# Mutating a minibinder against purine nucleoside phosphorylase

The target is a bacterial purine nucleoside phosphorylase.

Target sequence: MIYKKNNIYTFSLLEQFPHIKHGFTTKKHGNMQVESTRKDFFASIGVSYTDVVLQEQVHGVAIHEVLPADHGTTVTGVDGLVYQKKENAPVYLTVHVGDCAPLLFFDPVKEVIGVAHSGWKGTAGHIASEMVKKFQKFGSLPEDIVIVCGPCICCDCYPTNLWKSISSDLREQKVQKDHMDYDKTLCTFENKEEFYSWRRKDEPFGEIMGYIGYTDVI

Starting binder: MPLARLTAEELAALERFFDFVDSPEGIGKTPEEFLRWLDERDPERAEAQREALRRAFAQFLGEDIR

A model of the two together, with the target as the first chain:
Amino acid sequence: MIYKKNNIYTFSLLEQFPHIKHGFTTKKHGNMQVESTRKDFFASIGVSYTDVVLQEQVHGVAIHEVLPADHGTTVTGVDGLVYQKKENAPVYLTVHVGDCAPLLFFDPVKEVIGVAHSGWKGTAGHIASEMVKKFQKFGSLPEDIVIVCGPCICCDCYPTNLWKSISSDLREQKVQKDHMDYDKTLCTFENKEEFYSWRRKDEPFGEIMGYIGYTDVI
Amino acid sequence: MPLARLTAEELAALERFFDFVDSPEGIGKTPEEFLRWLDERDPERAEAQREALRRAFAQFLGEDIR
């Protein structure tokens, strides 16, 4: 089930884990393509911006394993980030969208987090399956992985059903059906007051952000 | 149904379709409407790509286009 608190969307499927923090922003938090807006947002939720990792999203399927040098930077040439928890070092992974599917991944057993940007190209290229394979390199079992898809364009507003294709790939990889969640009522195209949409041709253009991270409160 | 692996030709065909539906001419158009649009403007390309487009639309969009 999805919840809205302080204009941030969260999933109960991830809220049950107190040592991680996750969410999806709305228009109320501003355009997440703008660095000062991102800084203000993370400050408002008690996160140091030097712990945040951003990605240049190129509509591909490449996934980067986050290293200490990546903290507070933008990783180029990728559409996914993955991180296995190190001791008490906070790290927050981000994804930004304006219709494409923003995916958050968590393995509570092996302590791995991931984010992926999945538009139609990333979906056709199986980026969600590639992320599961990255998790498996850390020893994750697919049945332990939790995945949520934040606000994106719904099948009523787009030629393809992004979530249907993504969730089918995840099920083929043996991800459990009850470890996945998505709320189609949060369509980015239909909910103009809440979300930016590239397909709607908003002026000015903008994007929302999804995030998942380890807190320093362990 | 699992998402099928698409060939390079099928991915290129989908890219043309998505470029079209993101344009002023293509907004709100279906895969079938795209095929008619292509056939009217470039019938040689439409004929050459017809099977790749049909397979891509069936596999990725769930559209059974003949």
């Amino acid at each position: 089930m999805i919840y809205k608190k302080n204009n941030i969307y969260t999933f109960s499927l991830l809220e049950q884990f107190p040592h991680i923090k996750h969410g999806f922003t709305t228009k109320k938090h501003g355009n997440m393509q703008v660095e000062s807006t991102r800084k203000d947002f993370f400050a408002s939720i008690g996160v140091s911006y030097t712990d945040v990792v951003l990605q240049e999203q190129v509509h591909g399927v490449a996934i980067h394993e986050v290293l200490p040098a990546d903290h507070g930077t933008t990783v180029t040439g990728v559409d996914g980030l993955v991180y296995q928890k190190k001791e008490n070092a906070p790290v927050y992974l981000t994804v930004h969208v304006g219709d494409c599917a923003p995916l958050l991944f968590f393995d509570p057993v092996k302590e791995v987090i991931g984010v992926a940007h999945s538009g139609w190209k990333g979906t056709a290229g199986h980026i969600a399956s590639e992320m599961v394979k990255k998790f498996q390199k850390f020893g994750s079992l697919p049945e332990d992985i939790v995945i949520v898809c934040g606000p994106c364009i719904c099948c009523d507003c787009y030629p393809t059903n992004l979530w249907k294709s993504i969730s089918s790939d995840l099920r083929e990889q043996k991800v459990q059906k009850d470890h996945m969640d998505y709320d189609k009522t949060l369509c980015t195209f239909e909910n103009k007051e809440e979300f930016y949409s590239w397909r709607r041709k908003d002026e000015p253009f903008g994007e929302i952000m999804g995030y998942i991270g380890y807190t320093d409160v362990i | 149904m699992p998402l099928a692996r698409l060939t390079a030709e099928e991915l290129a065909a989908l890219e043309r379709f998505f470029d079209f539906v993101d344009s002023p001419e293509g907004i709100g158009k279906t895969p079938e409407e795209f095929l008619r649009w292509l056939d009217e403007r470039d019938p040689e390309r439409a004929e050459a790509q017809r099977e790749a487009l049909r397979r891509a639309f069936a596999q990725f969009l769930g559209e059974d286009i003949r």

Every structure and effect here comes from comparing computer predictions, and none is measured in the lab.

## Threonine 7 to serine

The first mutant changes the binder's threonine 7, a loop residue with no steady target contact, to serine. What this does, basically, is leave predicted binding about where it was.

Serine makes no lasting contact either, so the missing methyl group probably matters little. The starting design remains the parent, the sequence on which the next mutant is built.

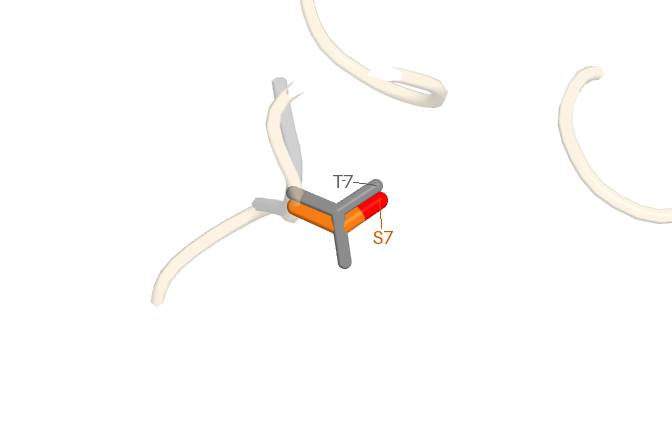
Threonine 7 to serine, with the old side chain gray and the new one orange; target residues are blue in these close-ups, but none is near enough here. Throughout, dashed lines are the polar contacts of just the one model drawn; the discussion ignores those that don't recur across predictions.

## Isoleucine 27 to methionine, alanine 46 to leucine

Neither Ile27, in a binder loop, nor Ala46, in helix 3, touches the target consistently. With methionine and leucine in their places, the binder is predicted to outbind the parent.

Met27 now rests against the target's Arg199, while Leu46 stays off the interface. Methionine's long, flexible side chain may suit the hydrocarbon stem of arginine, though the two mutations can't be credited separately. Both carry forward.

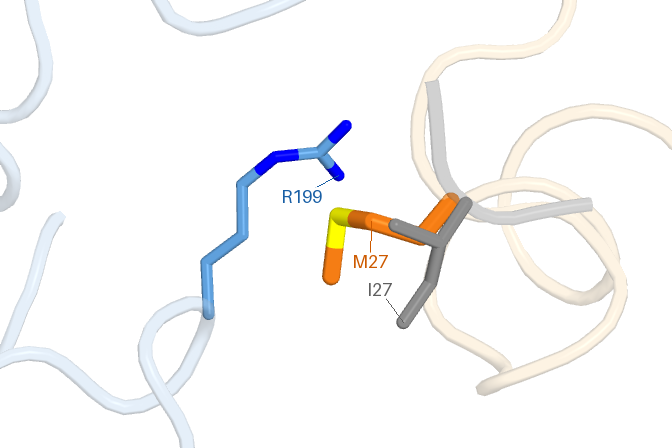
Isoleucine 27 to methionine, beside the target's Arg199.

## Alanine 4 to glutamate, glutamate 15 to leucine

The binder's Ala4 only grazes the target's His126. Glu15, in helix 1, lies against the target's Trp120 and Lys121 and forms a salt bridge with that lysine. This mutant's predicted affinity drops sharply.

No reliable bound structure emerges. Leucine cannot pair with lysine's positive charge, which is a plausible cause, but the new glutamate at position 4 could also contribute. The parent stays.

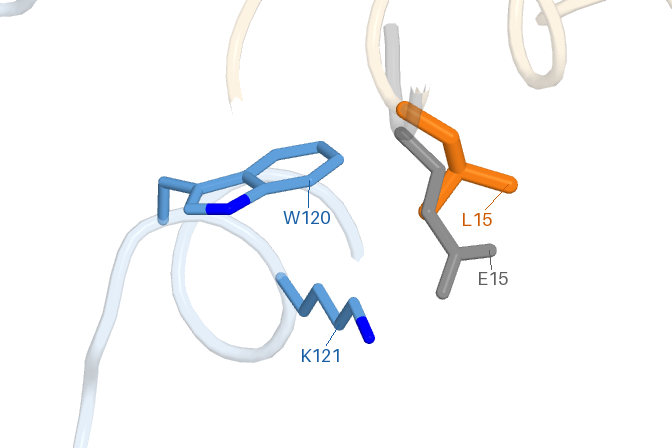
Glutamate 15 to leucine, with the target's Trp120 and Lys121.

## Phenylalanine 18 to leucine

From helix 1, the binder's Phe18 nestles among the target's Trp120, Tyr158, Pro159 and Thr160. When it comes to leucine here, modelled binding gets worse.

Leu18 keeps the other neighbors but no longer reaches Tyr158. Elsewhere, the binder's Val21 gains contact with Pro159, while Glu15 loses its packing against Lys121 and Met27 leaves Arg199. A smaller side chain likely fills this site less well than a flat aromatic ring. Phe18 is kept.

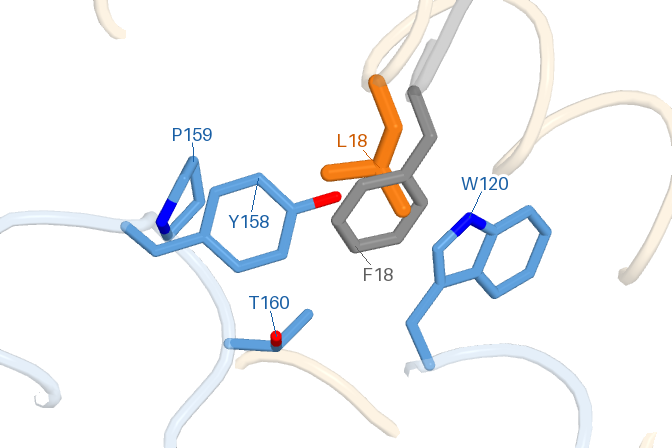
Phenylalanine 18 to leucine, among the target's Trp120, Tyr158, Pro159 and Thr160.

## Leucine 3 to valine, phenylalanine 17 to isoleucine

The binder's Leu3, in the opening loop, touches the target's Thr123 and His126, and Phe17, in helix 1, covers its Pro159. In this mutant, the predicted hold on the target is much weaker.

The model cannot place the binder with confidence. Valine shortens the reach of position 3, and isoleucine removes a ring well suited to lying against proline. Either might be responsible, and neither is adopted.

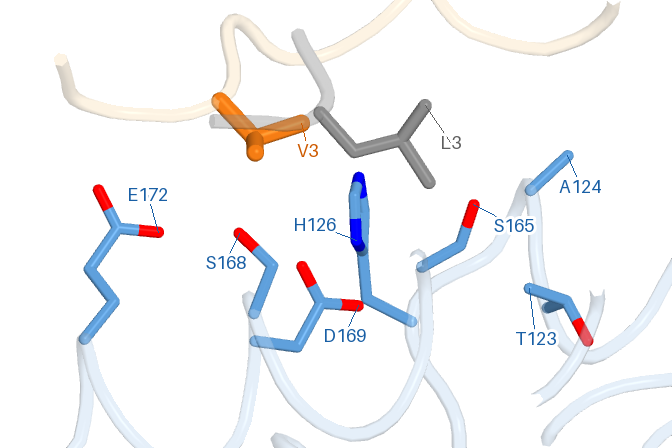
Leucine 3 to valine, with nearby target residues including Thr123 and His126.

## Methionine 1 to glutamine, leucine 6 to phenylalanine, glutamate 47 to alanine

In the parent, Met1 brushes the target's Ser168, Leu6 brushes its Ala124, and Glu47, in helix 3, has no regular partner on the target. What these mutations do together is boost predicted binding.

Gln1 makes a backbone hydrogen bond to Ser168, and Phe6 settles onto Ala124, where a tiny target side chain plausibly leaves room for a ring. Ala47 stays clear of the target. Their individual shares are unknown, and all three enter the new parent.

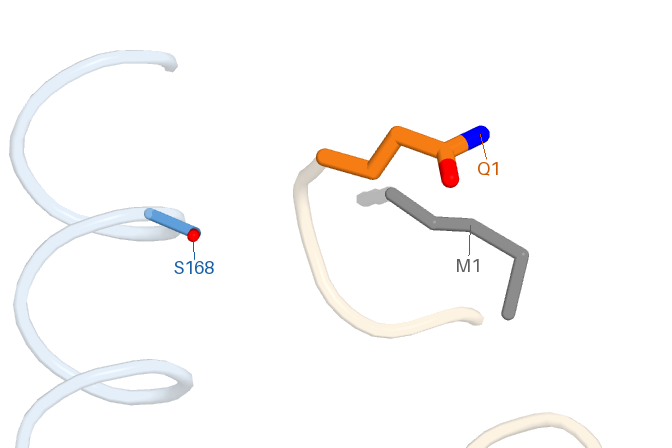
Methionine 1 to glutamine, next to the target's Ser168.

## Phenylalanine 17 to methionine

This mutant changes only the binder's Phe17, which sits against the target's Pro159. With methionine in place, the binder appears in the model to fall far short of the parent.

There is no trustworthy pose to inspect. Methionine and isoleucine are both hydrophobic, so the two losses involving this position suggest that the ring's shape matters too. Phe17 stays.

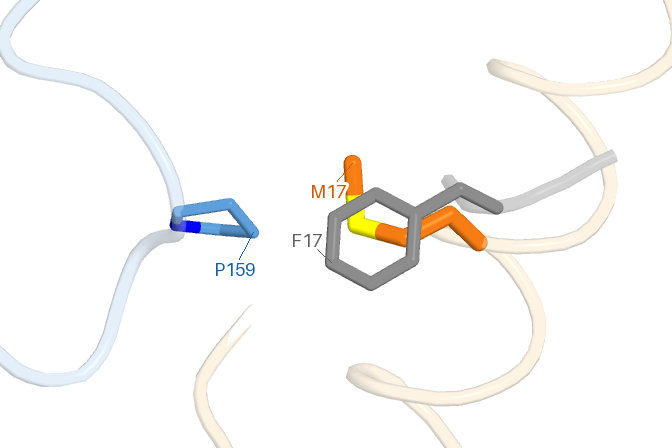
Phenylalanine 17 to methionine, beside the target's Pro159.

## Phenylalanine 34 to glutamine, glutamine 59 to alanine

The binder's Phe34, in helix 2, and Gln59, in helix 3, both lack steady target contacts. The double mutant's computed affinity decreases steeply.

Its placement on the target is uncertain, and the parent's contacts don't explain the loss. Both mutations are dropped.

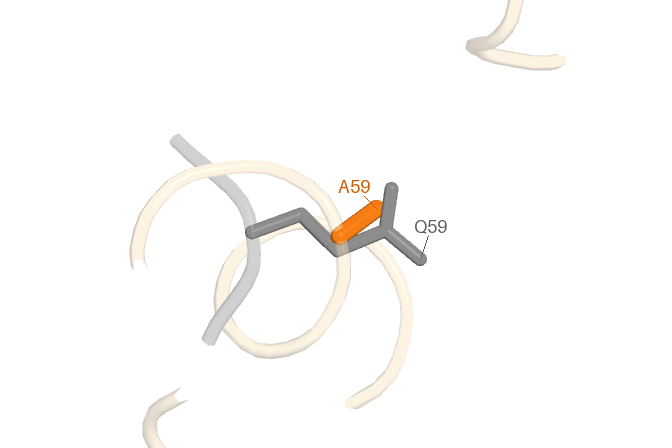
Glutamine 59 to alanine, laid onto the parent's pose, with no target residue close enough to draw.

## Phenylalanine 34 to glutamine alone

Here Phe34, away from the interface, becomes glutamine while Gln59 is left alone. For this single mutation, predicted binding gets much worse.

Again no convincing complex forms, so this change is enough to do the damage. Phe34 may belong to the hydrophobic core that holds the binder's helices in position, where a polar amide would fit poorly. The parent is unchanged.

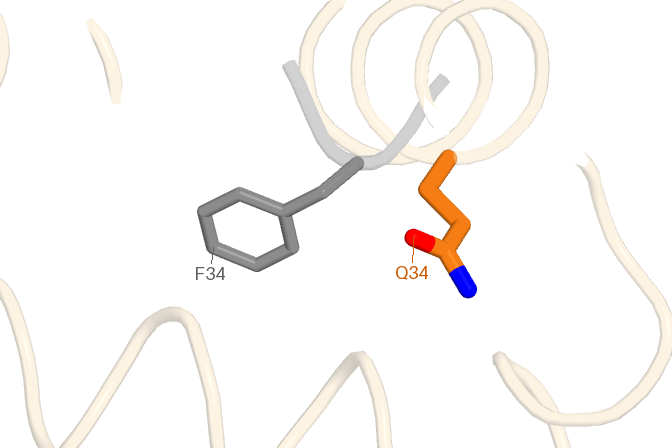
Phenylalanine 34 to glutamine, laid onto the parent's pose, with no target residue in range.

## Leucine 3 to valine, phenylalanine 60 to glutamate

The binder's Leu3 now touches the target's Thr123, His126 and Ser165. Phe60, in helix 3, fits against Trp120, Thr123, Ala124 and Thr160, with a backbone hydrogen bond to Thr160. In this mutant, the binder's modelled grip is far weaker.

The bound structure is unreliable. Pushing a negative charge into an uncharged patch is probably costly, but Val3 appears in an earlier loss too and can't be cleared. Neither mutation is kept.

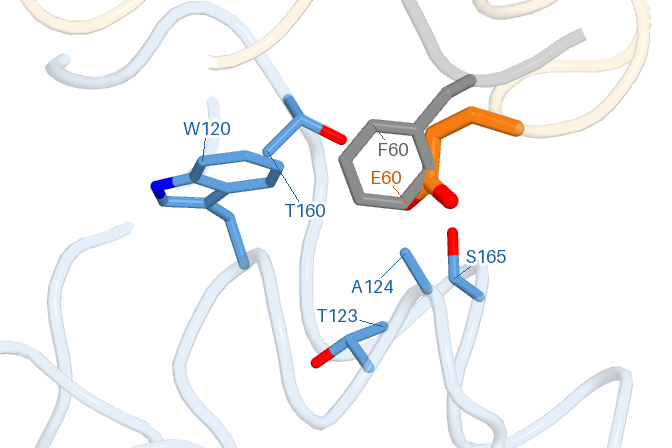
Phenylalanine 60 to glutamate, with the target's Trp120, Thr123, Ala124, Thr160 and Ser165.

## Phenylalanine 18 to alanine, leucine 61 to phenylalanine

The binder's Phe18 spans the target's Trp120, Tyr158, Pro159 and Thr160, while Leu61, in helix 3, leans on Pro159. What this pair of mutations does is greatly reduce predicted binding.

The model finds no dependable docking position. Alanine presumably leaves a larger gap than leucine did at position 18, although the bulkier Phe61 could also crowd its neighbors. The parent stands.

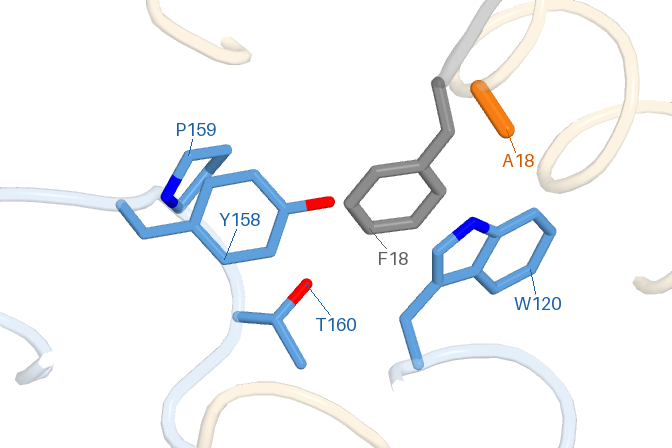
Phenylalanine 18 to alanine, among the target's Trp120, Tyr158, Pro159 and Thr160.

## Alanine 13 to isoleucine, isoleucine 65 to valine

Neither Ala13, in the binder's helix 1, nor Ile65, in its tail, holds a contact with the target. With both mutations in place, the binder is expected to outbind the parent.

The new side chains also stay off the target, so contacts offer no explanation. Better packing within the binder is one possibility. Both are carried forward.

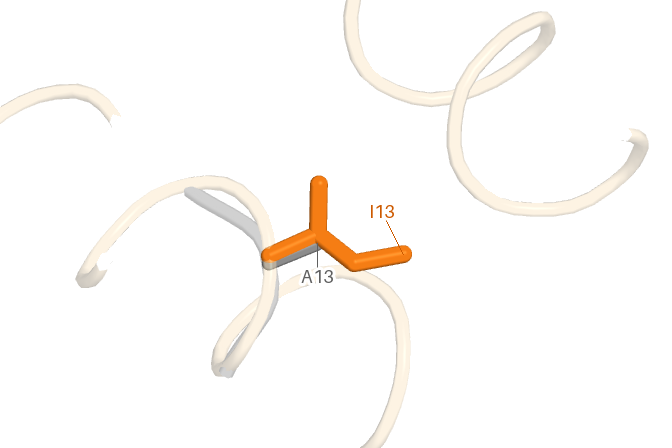
Alanine 13 to isoleucine, with no target residue near enough to show.

## Alanine 58 to arginine

Ala58 lies in the binder's helix 3, with no steady target contact. The arginine mutant's predicted affinity increases.

Arg58 finds no lasting partner on the target either, so any explanation is tentative. Arginine is comfortable in helices and might steady the stretch carrying Phe60 and Leu61. This mutant becomes the parent.

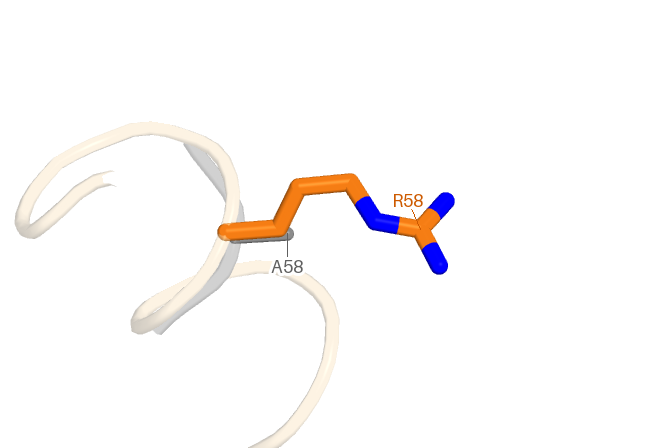
Alanine 58 to arginine, with no target residue close enough to appear.

## Phenylalanine 6 to isoleucine, glutamate 15 to tryptophan

The binder's Phe6 covers the target's Ala124, and Glu15 contacts Trp120 while forming its salt bridge with Lys121. When it comes to this pair, computed binding gets far worse.

No credible pose results. Like leucine before it, tryptophan gives up the charge pairing at position 15, but losing the ring at position 6 may hurt as well. Both are discarded.

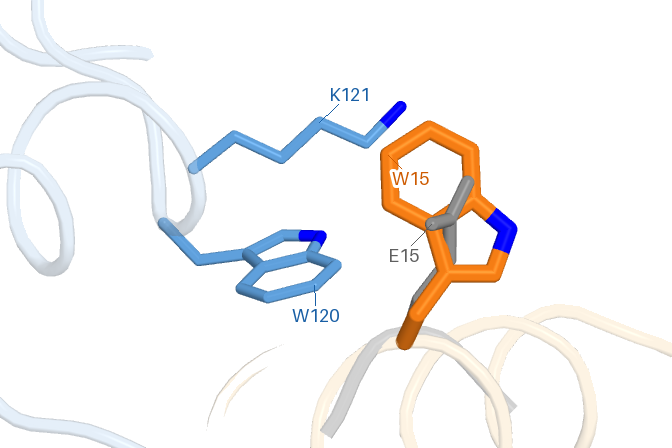
Glutamate 15 to tryptophan, with the target's Trp120 and Lys121.

## Alanine 4 to proline, phenylalanine 34 to glutamine

The binder's Ala4 makes a backbone hydrogen bond to the target's His126, while Phe34 has no steady target contact. In this mutant, the predicted hold is much weaker.

Pro4 retains the hydrogen bond, and Gln34 skims the target's Pro159 and Arg199. However, the binder's Leu3 loses contact with Asp169, and Asp22 loses its backbone hydrogen bond to Lys201. Since Gln34 is damaging alone, it is the likelier cause, and proline's effect remains unclear. Neither is kept.

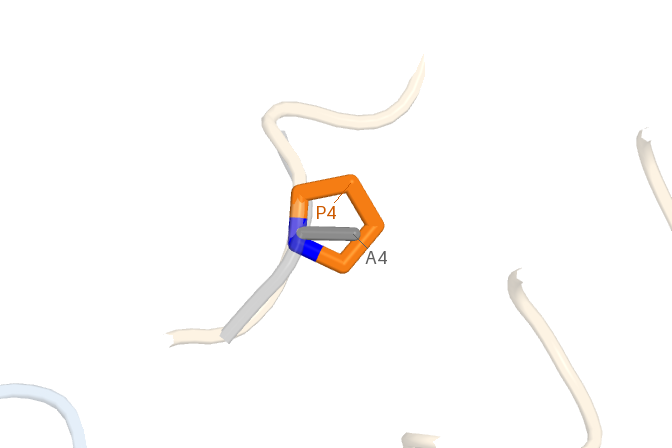
Alanine 4 to proline, with no target residue drawn.

## The final design

The best design is the mutant that introduces Arg58, which also carries Gln1, Phe6, Ile13, Met27, Leu46, Ala47 and Val65. It is predicted to bind far better than the start, with a confidently modelled interface.

Final binder: QPLARFTAEELAILERFFDFVDSPEGMGKTPEEFLRWLDERDPERLAAQREALRRAFRQFLGEDVR

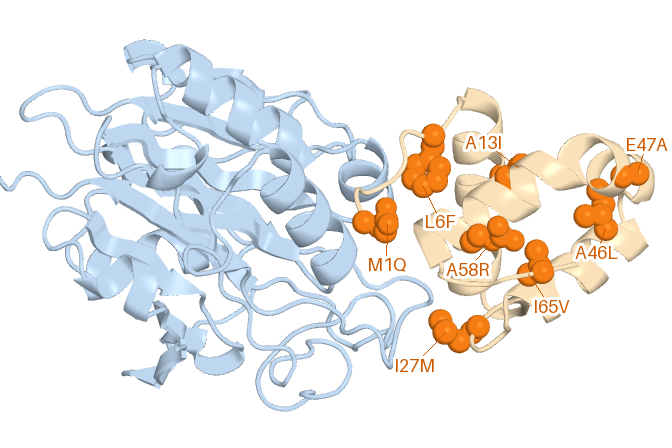
The final complex, with the target pale blue, the binder pale orange and side chains that differ from the start as orange spheres.

## What this target wants

The predictions favor aromatic rings over the target's Trp120, Ala124 and Tyr158 to Thr160 loop. The evidence is clearest for the binder's Phe17 and Phe18, where single mutations hurt. Phe60 and Phe6 look valuable too, though they change only alongside other residues. Leu14 and Leu61 extend this hydrophobic surface.

Around it, the models favor keeping acidic side chains opposite positive charges, with the binder's Glu15 facing Lys121 and Asp22 facing Arg199, which Met27 also touches. In the opening loop, Leu3 lies against the target's Thr123, His126, Ser165 and Asp169, while positions 1 and 4 supply backbone hydrogen bonds.

The predictions argue against replacing the central rings with nonaromatic side chains and, less directly, against removing the charge at position 15 or adding one at 60. They also favor keeping Phe34, which seems to support the interface without being part of it.